# Designing an antibody Fv against a DUF1064 domain-containing protein

The target is a DUF1064 domain-containing protein from Phenylobacterium.

Target sequence: MTRKFRNVPTEVDGVTFASRKEARRFGELRLLERAGEISELQIQPAFPLTVNGKLVCKYLADFAYQRGGVRVVEDVKSEITRKHPVYRIKNKLFRAVMGFEITEV

Starting Fv, numbered sequentially along each chain: VH: EVKLLESGGGLVQPGGSLKLSCAASGFTVYYADMNWVRQAPGKGLEWIGEIKQGSTTTNYTPSLKDKFIISRDNAKNTLYLQMIKVRSEDTALYYCVRTANRHRTFDSWGQGTLVTVSA VL: QAVVTQESALTTSPGETVTLTCRSSTGAITDAHFLNWVQEKPDHLFTGLIGGDLNRLPGVPARFSGSLIGDKAALTITGAQTEDEAIYFCALYISGIWVFGGGTKLTVL

A model of the two together, with the target as the first chain:
Amino acid sequence: MTRKFRNVPTEVDGVTFASRKEARRFGELRLLERAGEISELQIQPAFPLTVNGKLVCKYLADFAYQRGGVRVVEDVKSEITRKHPVYRIKNKLFRAVMGFEITEV
Amino acid sequence: EVKLLESGGGLVQPGGSLKLSCAASGFTVYYADMNWVRQAPGKGLEWIGEIKQGSTTTNYTPSLKDKFIISRDNAKNTLYLQMIKVRSEDTALYYCVRTANRHRTFDSWGQGTLVTVSA
Amino acid sequence: QAVVTQESALTTSPGETVTLTCRSSTGAITDAHFLNWVQEKPDHLFTGLIGGDLNRLPGVPARFSGSLIGDKAALTITGAQTEDEAIYFCALYISGIWVFGGGTKLTVL
């Protein structure tokens, strides 16, 4: 037991989210999708990050969707997670490989 | 509680077609990666394919992609497997399986539906 | 297409530790392959044991553990019990498709 339990796992509609904040964001995004403001909402997508034909790592995002024809990938992360060196490196690698930035919510 | 219930299996002649159903409850299939897996008599597991969450994108085991069509009816919360021009080797139990999103875990298995291909 | 290879059969005794292995024809198995272990019991009852994060699924006994060792994946049963007699499959996510191993029949005598 090396981590605080700041993030309370929360189940919504048969899906387990790492935190209440993440679960609330899912609810918001579902409403936006039903309203036609976004499309192709994906939950907890994993993105393989490949450099020169070699898999380097994977980026585990919280949500991905389309808005106005543009792909959006969201992270709903705690302050502690956002400061972790591994998270920061993966975030920078995502931008370099994918060509756009993660939206931090 | 997450539940998966396959149906539509039965006896079919070689060259025929059959459409299997998987009724899901306790979650919304649109937001999950859903899979079909089969087990022929005395054999191991063979992954047939998947339909990805939030889309109509499908992936199949390459050798099987012309034999099966996976689809989803979001209003009925139901996954389908269309079998095309079946052969005796397609005799198997067919399972509907959910993949948990974040860690791609096969966390929910149906009971299976038996397809028997016999002349 | 990738081939995933497992021992065809293993025999152990109650109380012993047994390790099942899983190897990919594509090279070393990593966390990006989302290794899963699945148990088949009579009559064709399939349940997940180890998920893509190498953790046990809810309700799976603590004697089961998943790991990556060298280039292979492993399922270790520490203190095997007679009810662990089953067929065990590994699965790997490789280039957009799932590949199951051939299964290992574990006999507990």

All structures and binding effects here are computed predictions that only experiments could confirm.

## Heavy-chain Tyr31→Phe, Asn101→Asp, Arg102→Ser; light-chain Ala32→Val

This variant was computed to be unfavorable, and the starting design remained the incumbent. Heavy-chain Tyr31 had nestled against target Phe26, Arg30, Leu41 and Ile43 while hydrogen-bonding to Glu33. Heavy-chain Arg102 had formed salt bridges with target Glu22 and Asp62, and heavy-chain Asn101 a hydrogen bond to the target Ile43 backbone. Phenylalanine lacks the hydroxyl and serine the charge, which may have mattered, but the variant could not be placed reliably on the target.

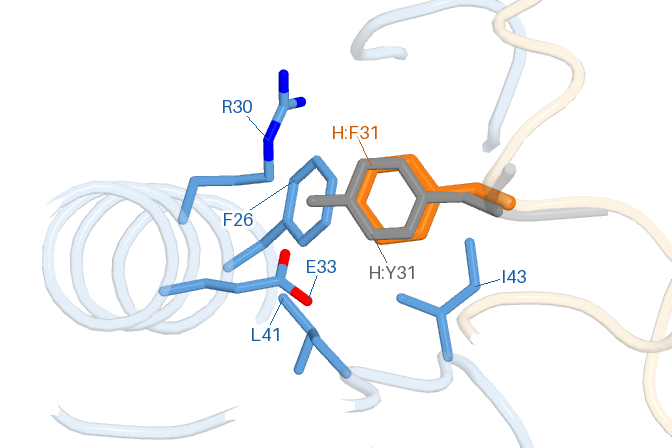
Heavy-chain Tyr31→Phe near target Phe26, Arg30, Glu33, Leu41 and Ile43, with the old side chain gray, the new one orange and target residues blue. Dashes in these pictures mark polar contacts in a single prediction; the text follows the consensus of the predictions, so the two can differ.

## Heavy-chain Phe27→Asn, Tyr30→Arg, Tyr31→Met, His103→Arg

Predicted binding was greatly reduced. Heavy-chain Phe27 and His103 had only grazed the target, whereas both tyrosines, in CDR-H1, had hydrogen-bonded to target Glu33. Arginine could in principle pair with that glutamate, but methionine offers neither a ring nor a hydroxyl. No dependable model of the complex emerged to test either idea.

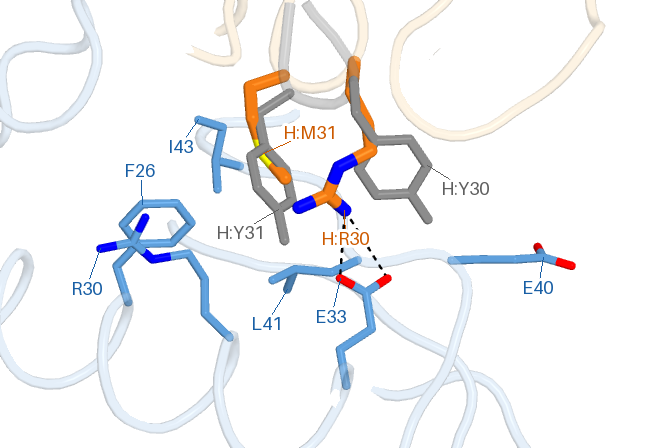
Heavy-chain Tyr31→Met and Tyr30→Arg with target Phe26, Arg30, Glu33, Leu41 and Ile43.

## Heavy-chain Phe27→Tyr, Tyr31→Val, Arg102→Trp, Arg104→Trp

These edits were computed to be unfavorable, and the binding geometry was uncertain. Valine is too short to reproduce the reach of heavy-chain Tyr31, and tryptophan at heavy-chain 102 cannot form salt bridges with target Glu22 and Asp62. Those losses seem likelier causes than the other edits, at positions that had made little contact.

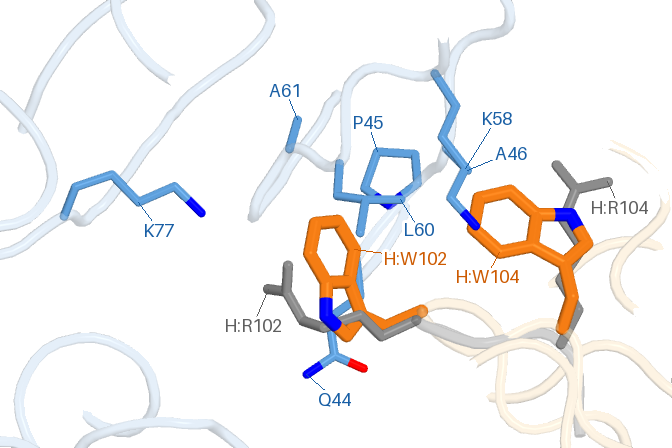
Heavy-chain Arg102→Trp and Arg104→Trp, laid onto the earlier design's pose, near target Gln44, Ala46, Leu60 and Lys77.

## Heavy-chain Tyr30→Lys, Ser55→Thr; light-chain Leu35→Ile

Predicted binding was improved, and this variant became the incumbent. At heavy-chain 30, a hydrogen bond and packing with target Glu33 gave way to a salt bridge, a natural pairing for lysine. In CDR-H2, Thr55, one methyl group larger than serine, rested against target Glu40, where serine had made no lasting contact. Light-chain 35 stayed out of the interface. Heavy-chain Arg102 also no longer sat near the like-charged target Lys77, although that proximity later returned. The two heavy-chain edits plausibly helped, but neither was tested alone.

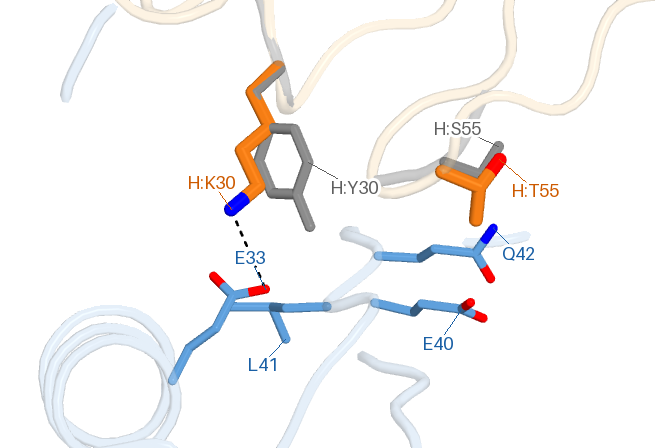
Heavy-chain Tyr30→Lys and Ser55→Thr with target Glu33, Glu40, Leu41 and Gln42.

## Heavy-chain Tyr31→Phe, Thr55→Ala; light-chain Asp31→Tyr

The combination was computed to be strongly unfavorable. Heavy-chain Phe31 still lay against target Phe26, Leu41 and Ile43 but lost Arg30 and the Glu33 hydrogen bond, suggesting that a ring does only part of tyrosine's job. Heavy-chain Ala55 lost target Glu40, and light-chain 31 lost its backbone hydrogen bond to target Lys58. Heavy-chain Arg104 and light-chain Phe34 also let go of target Ala46.

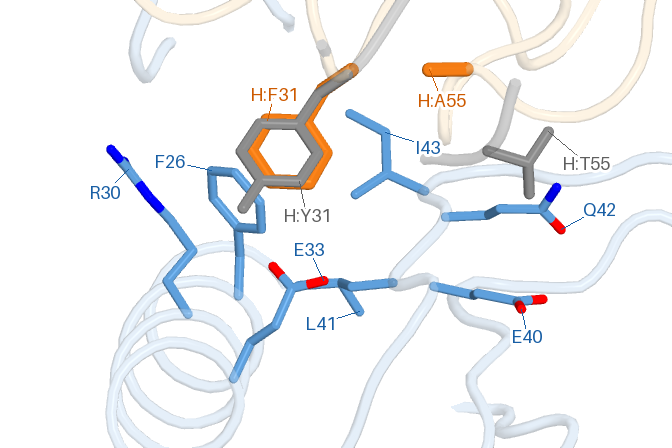
Heavy-chain Tyr31→Phe and Thr55→Ala with target Phe26, Arg30, Glu33, Glu40, Leu41 and Ile43.

## Heavy-chain Ala100→Gly, Thr105→Asp

This CDR-H3 pair was computed to be favorable and was carried forward. Neither position held a lasting target contact before or after. Elsewhere, heavy-chain Arg102 gained a backbone-to-backbone hydrogen bond with target Gln44, light-chain His33 settled against target Leu55, and the light-chain Gly52 backbone bonded to target Lys58. The effect was presumably indirect, perhaps a change in how the loop sat.

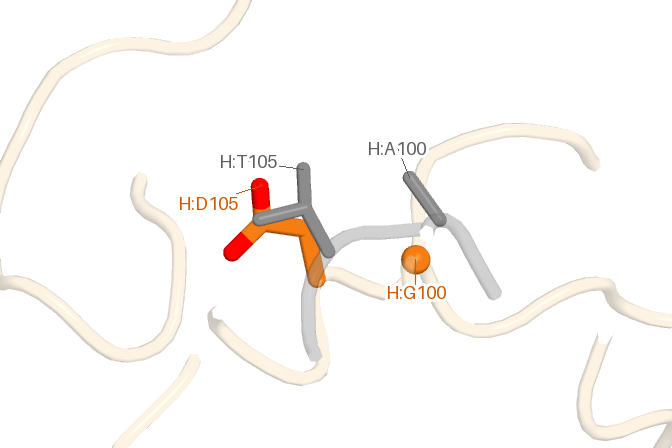
Heavy-chain Ala100→Gly and Thr105→Asp, with no target residue close enough to draw.

## Heavy-chain Lys52→Ile, Thr56→Gly; light-chain Ile94→Leu, Gly96→Ser

These CDR-H2 and CDR-L3 edits improved predicted binding and joined the incumbent. None of the old residues had engaged the target steadily, and of the new ones only heavy-chain Ile52 brushed it, at Gln42. The light-chain His33 backbone gained a hydrogen bond to target Lys58. Direct contacts explain little of this result.

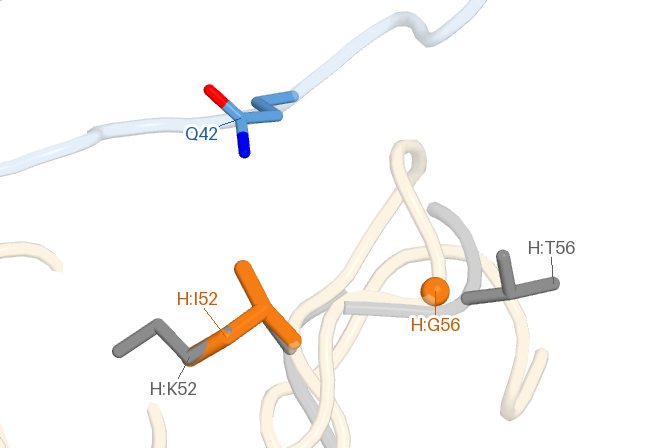
Heavy-chain Lys52→Ile and Thr56→Gly with target Gln42.

## Heavy-chain Gly54→Lys; light-chain His33→Glu

Predicted binding was sharply reduced. Heavy-chain Gly54 had skimmed target Glu40, Leu41 and Gln42. Lysine pressed against Gln42 but brought its positive charge near target Arg71, and the neighboring heavy-chain Gln53 lost its backbone hydrogen bond to Gln42. Light-chain Glu33 kept the backbone bond to target Lys58 but gave up histidine's packing on Leu55. Either edit could have been costly.

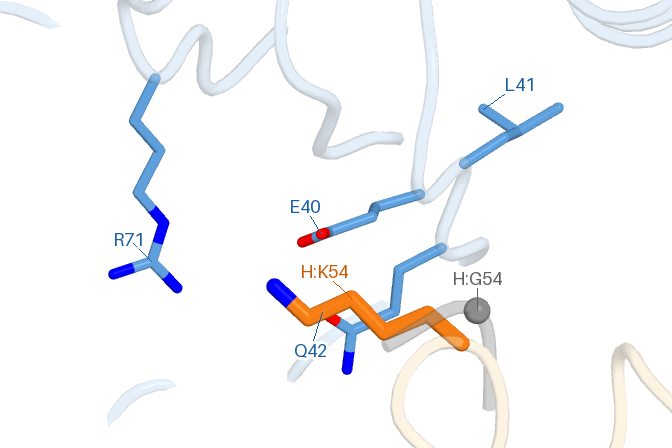
Heavy-chain Gly54→Lys with target Glu40, Leu41, Gln42 and Arg71.

## Heavy-chain Tyr31→Glu, Arg102→Leu; light-chain His33→Asp, Phe34→Gln

This set was computed to be highly unfavorable, with no trustworthy placement on the target. It removed the heavy-chain Tyr31 ring, the charge of heavy-chain Arg102, and the light-chain rings that had lain against target Leu55, Ala46 and Lys58. A glutamate at heavy-chain 31 would probably suit neither the hydrophobic patch nor the nearby target Glu33.

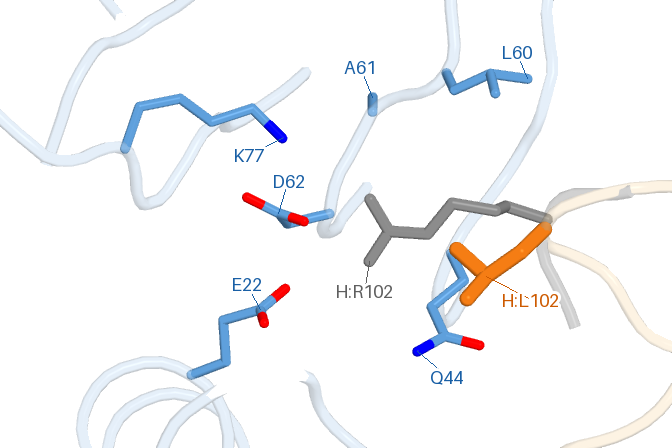
Heavy-chain Arg102→Leu, laid onto the earlier design's pose, near target Glu22, Gln44, Leu60, Asp62 and Lys77.

## Heavy-chain Thr55→Asp; light-chain Asp31→Phe

Predicted binding was reduced by a wide margin. Heavy-chain Asp55 still touched target Glu40, but now two negative charges sat together, a likely penalty. Light-chain Phe31 made a backbone hydrogen bond to target Lys58, which aspartate by then only grazed, while light-chain His33 lost its own. Heavy-chain Arg102 also lost its salt bridge to target Asp62 and its packing on Leu60.

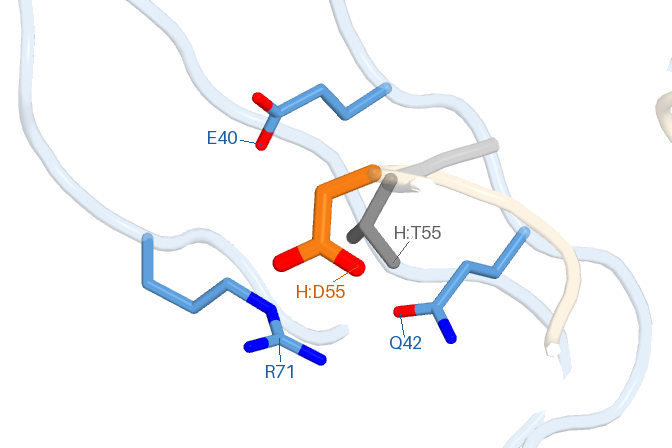
Heavy-chain Thr55→Asp with target Glu40, Gln42 and Arg71.

## Heavy-chain Phe27→Asp, Thr28→Leu, Tyr31→Gly; light-chain Asp31→Asn

The variant was computed to be very unfavorable. With no side chain, heavy-chain Gly31 kept only a faint contact with target Ile43. Heavy-chain Leu28 could not replace threonine's hydrogen bond to target Asp13, and the other two edited positions remained marginal. Heavy-chain Thr55 and Arg102 slipped off target Glu40 and Leu60, respectively, suggesting that the disruption spread beyond CDR-H1.

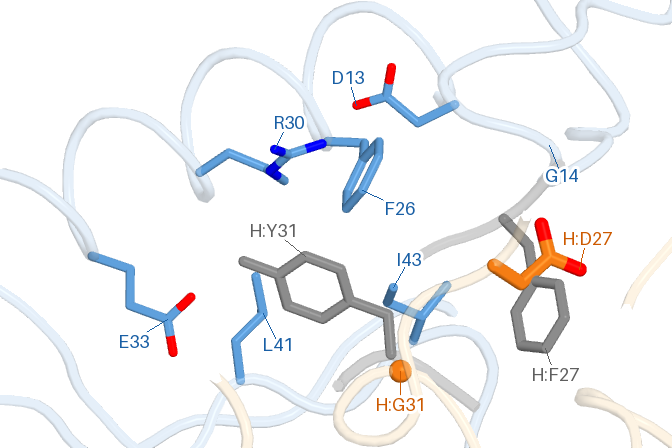
Heavy-chain Tyr31→Gly and Phe27→Asp with target Asp13, Gly14, Phe26, Glu33 and Ile43.

## Heavy-chain Lys30→Arg, Tyr31→Asp, Arg102→Ile; light-chain Asp31→Thr

Predicted binding was much reduced, and the complex could not be modelled with confidence. Arginine preserved the charge with which heavy-chain Lys30 had met target Glu33. The likelier problems were a short acid in place of heavy-chain Tyr31 and a hydrocarbon side chain at heavy-chain 102, unable to pair with target Glu22 and Asp62.

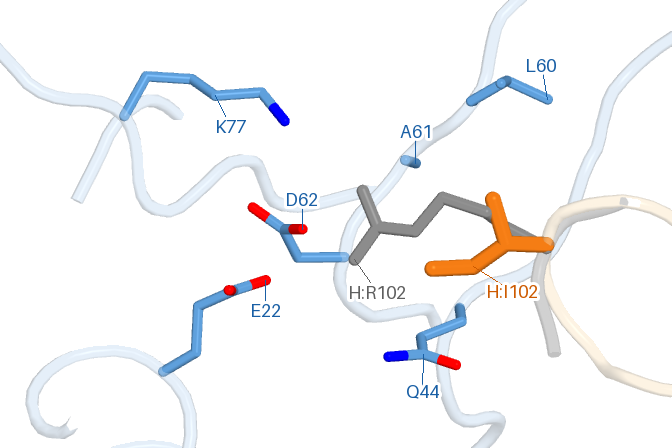
Heavy-chain Arg102→Ile, laid onto the earlier design's pose, near target Glu22, Gln44, Leu60, Asp62 and Lys77.

## Heavy-chain Tyr31→Thr, Gln53→Tyr, Arg98→Pro; light-chain His33→Phe

Together these were computed to be strongly unfavorable. Heavy-chain Gln53 had packed along target Gln42 and Ile43 and hydrogen-bonded to both, an arrangement a bulky ring might not reproduce. Threonine at heavy-chain 31 kept a hydroxyl without tyrosine's reach, and proline may have distorted the base of CDR-H3. With no reliable structure, these remain conjectures.

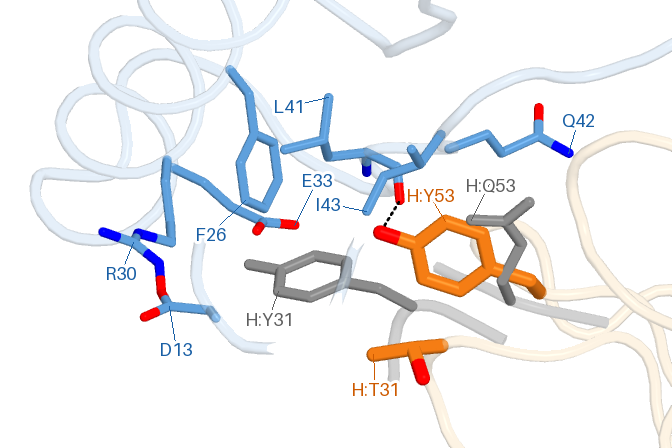
Heavy-chain Gln53→Tyr and Tyr31→Thr with target Phe26, Glu33, Leu41, Gln42 and Ile43.

## Heavy-chain Lys30→Tyr, Thr55→Ser, Asp105→Thr

Restoring these starting residues greatly reduced predicted binding. Heavy-chain Tyr30 hydrogen-bonded to target Glu33 and the Glu40 backbone, but the salt bridge was gone. Heavy-chain Ser55 only brushed target Glu40 and Gln42, and position 105 still made no steady contact. Heavy-chain Arg102 lost target Leu60, and light-chain His33 its bond to target Lys58. This supported the earlier edits as a group without separating them.

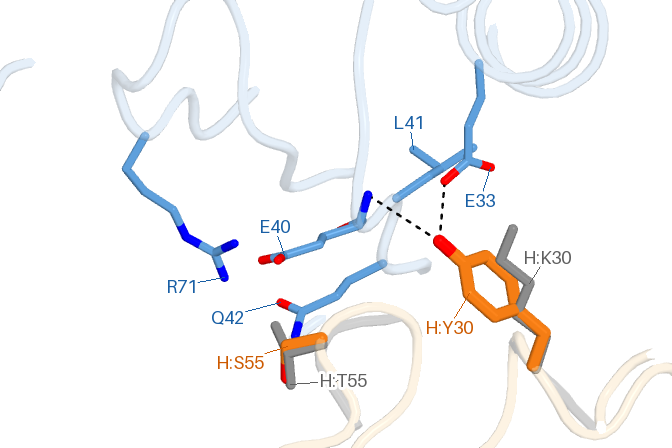
Heavy-chain Lys30→Tyr and Thr55→Ser with target Glu33, Glu40 and Gln42.

## Heavy-chain Gly26→Asn, Phe27→Arg, Thr55→Lys; light-chain Ala32→Trp

The computed effect was highly unfavorable. Light-chain Ala32 had fitted against target Leu55 and Cys57, whereas tryptophan left Leu55 and spread over Val56, Cys57 and Lys90. Heavy-chain Lys55 touched target Glu40 without forming a salt bridge. Heavy-chain 26 and 27 remained peripheral, yet their neighbors Thr28 and Tyr31 lost contacts with target Asp13 and Arg30, respectively, possibly because CDR-H1 shifted.

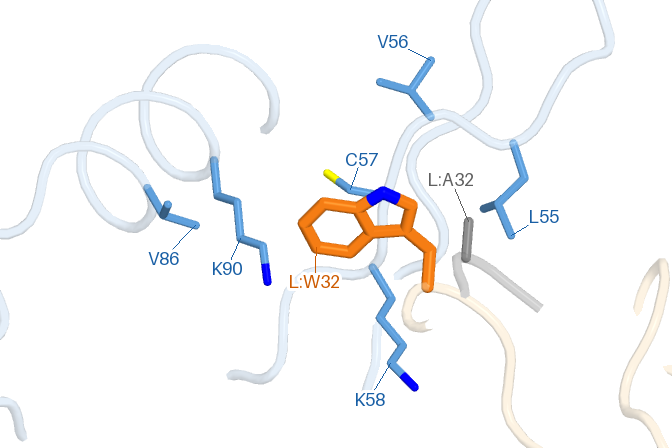
Light-chain Ala32→Trp with target Leu55, Val56, Cys57 and Lys90.

## Heavy-chain Thr28→Lys, His103→Phe; light-chain Ala32→Asp

Predicted binding was reduced. Light-chain Asp32 kept target Cys57 and gained a salt bridge with Lys90, and heavy-chain Phe103 leaned on target Leu60, which histidine had hardly reached. However, light-chain 32 lost target Leu55, and heavy-chain Lys28, despite its complementary charge, lost threonine's hold on target Asp13. The new contacts apparently did not repay those losses.

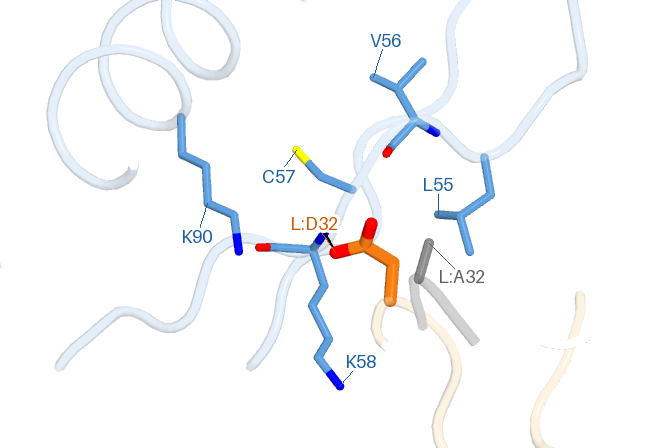
Light-chain Ala32→Asp with target Leu55, Cys57, Lys58 and Lys90.

## Heavy-chain Phe27→Tyr, Gly54→Arg; light-chain Ala32→Leu

This variant was computed to be very unfavorable. Heavy-chain Arg54 formed a salt bridge with target Glu40 but approached the like-charged Arg71, and heavy-chain Gln53 again lost its backbone bond to target Gln42. Light-chain Leu32 added target Val56 to its contacts, while light-chain His33 and Phe34 came away from target Leu55 and Ala46, respectively. Heavy-chain 27 changed little. The larger side chains may have gained contacts by displacing their neighbors.

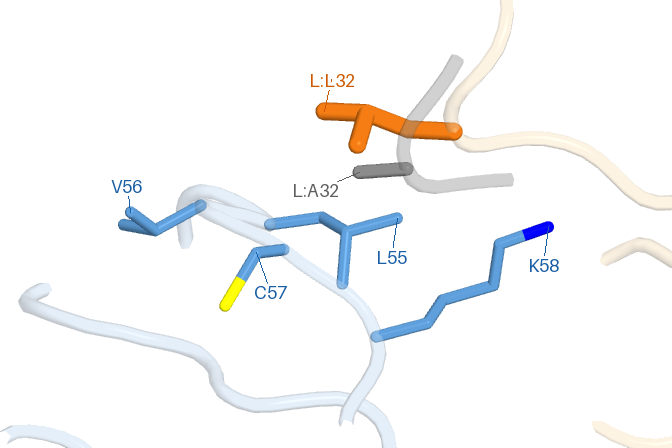
Light-chain Ala32→Leu with target Leu55, Val56, Cys57 and Lys58.

## Heavy-chain Thr28→Val, Gly54→His, Arg104→Ser

Predicted binding was strongly reduced, despite a few gains elsewhere, such as light-chain Phe34 meeting target Leu60. Heavy-chain Val28 touched target Asp13 but lacked threonine's hydrogen-bonding hydroxyl, and heavy-chain Ser104 lost arginine's bond to the target Ala46 backbone. Heavy-chain His54 took over from Thr55 against target Glu40, and heavy-chain Gln53 lost its backbone bond to target Gln42. That bond disappeared with every replacement of Gly54, suggesting a need for glycine's small size or flexibility.

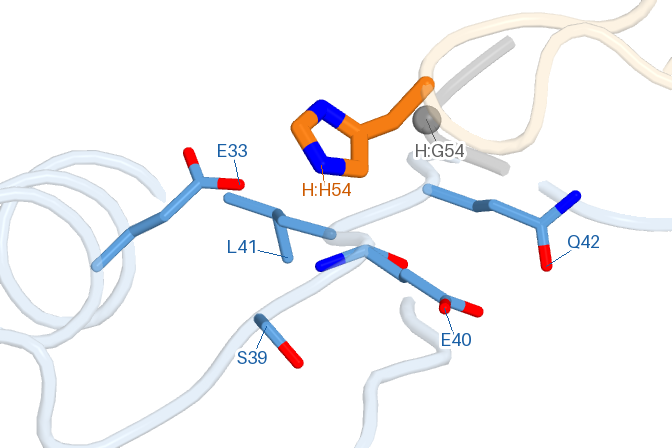
Heavy-chain Gly54→His with target Glu40, Leu41 and Gln42.

## The resulting design

The best design overall carried heavy-chain Tyr30→Lys, Lys52→Ile, Ser55→Thr, Thr56→Gly, Ala100→Gly and Thr105→Asp, with light-chain Leu35→Ile, Ile94→Leu and Gly96→Ser. Its predicted binding was greatly improved over the start, and its interface was modelled with confidence.

Final sequence: VH: EVKLLESGGGLVQPGGSLKLSCAASGFTVKYADMNWVRQAPGKGLEWIGEIIQGTGTTNYTPSLKDKFIISRDNAKNTLYLQMIKVRSEDTALYYCVRTGNRHRDFDSWGQGTLVTVSA VL: QAVVTQESALTTSPGETVTLTCRSSTGAITDAHFINWVQEKPDHLFTGLIGGDLNRLPGVPARFSGSLIGDKAALTITGAQTEDEAIYFCALYLSSIWVFGGGTKLTVL

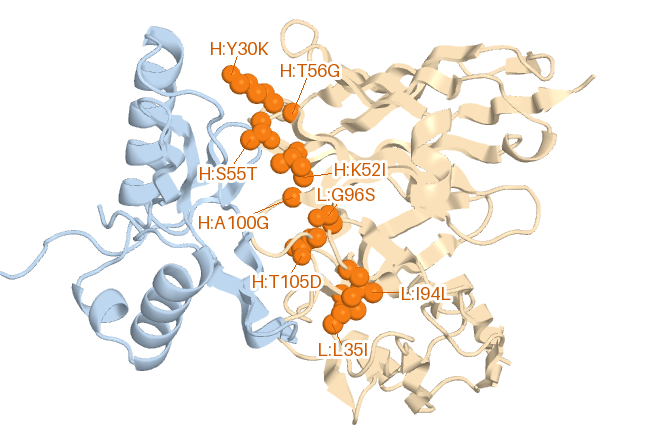
The whole final complex, with the target pale blue, the binder pale orange and side chains that differ from the start as orange spheres.

## What the target wants from a binder

The predictions favor tyrosine at heavy-chain 31, whose ring covered target Phe26, Arg30, Leu41 and Ile43 while its hydroxyl reached Glu33. They also favor positive charges facing the target's acids: heavy-chain Lys30 at Glu33, and heavy-chain Arg102 at Glu22 and Asp62. Edits always came in groups, and Arg102 was only ever replaced alongside Tyr31, so these preferences are inferences.

Around that core, the models favor threonine at heavy-chain 28 for target Asp13 and at heavy-chain 55 for target Glu40. Heavy-chain Gln53 and Arg104 supplied hydrogen bonds to the target backbone at Ile43 and Ala46. On the light chain, a small Ala32 and the rings of His33 and Phe34 suited the surface formed by target Ala46, Leu55, Cys57 and Lys58.

The predictions argue against replacing heavy-chain Gly54, enlarging light-chain Ala32, or placing like charges beside target Glu40 or Arg71. Added contacts did not pay when established ones were lost, whereas every favorable variant kept the core residues Tyr31 and Arg102 and included edits just outside the interface.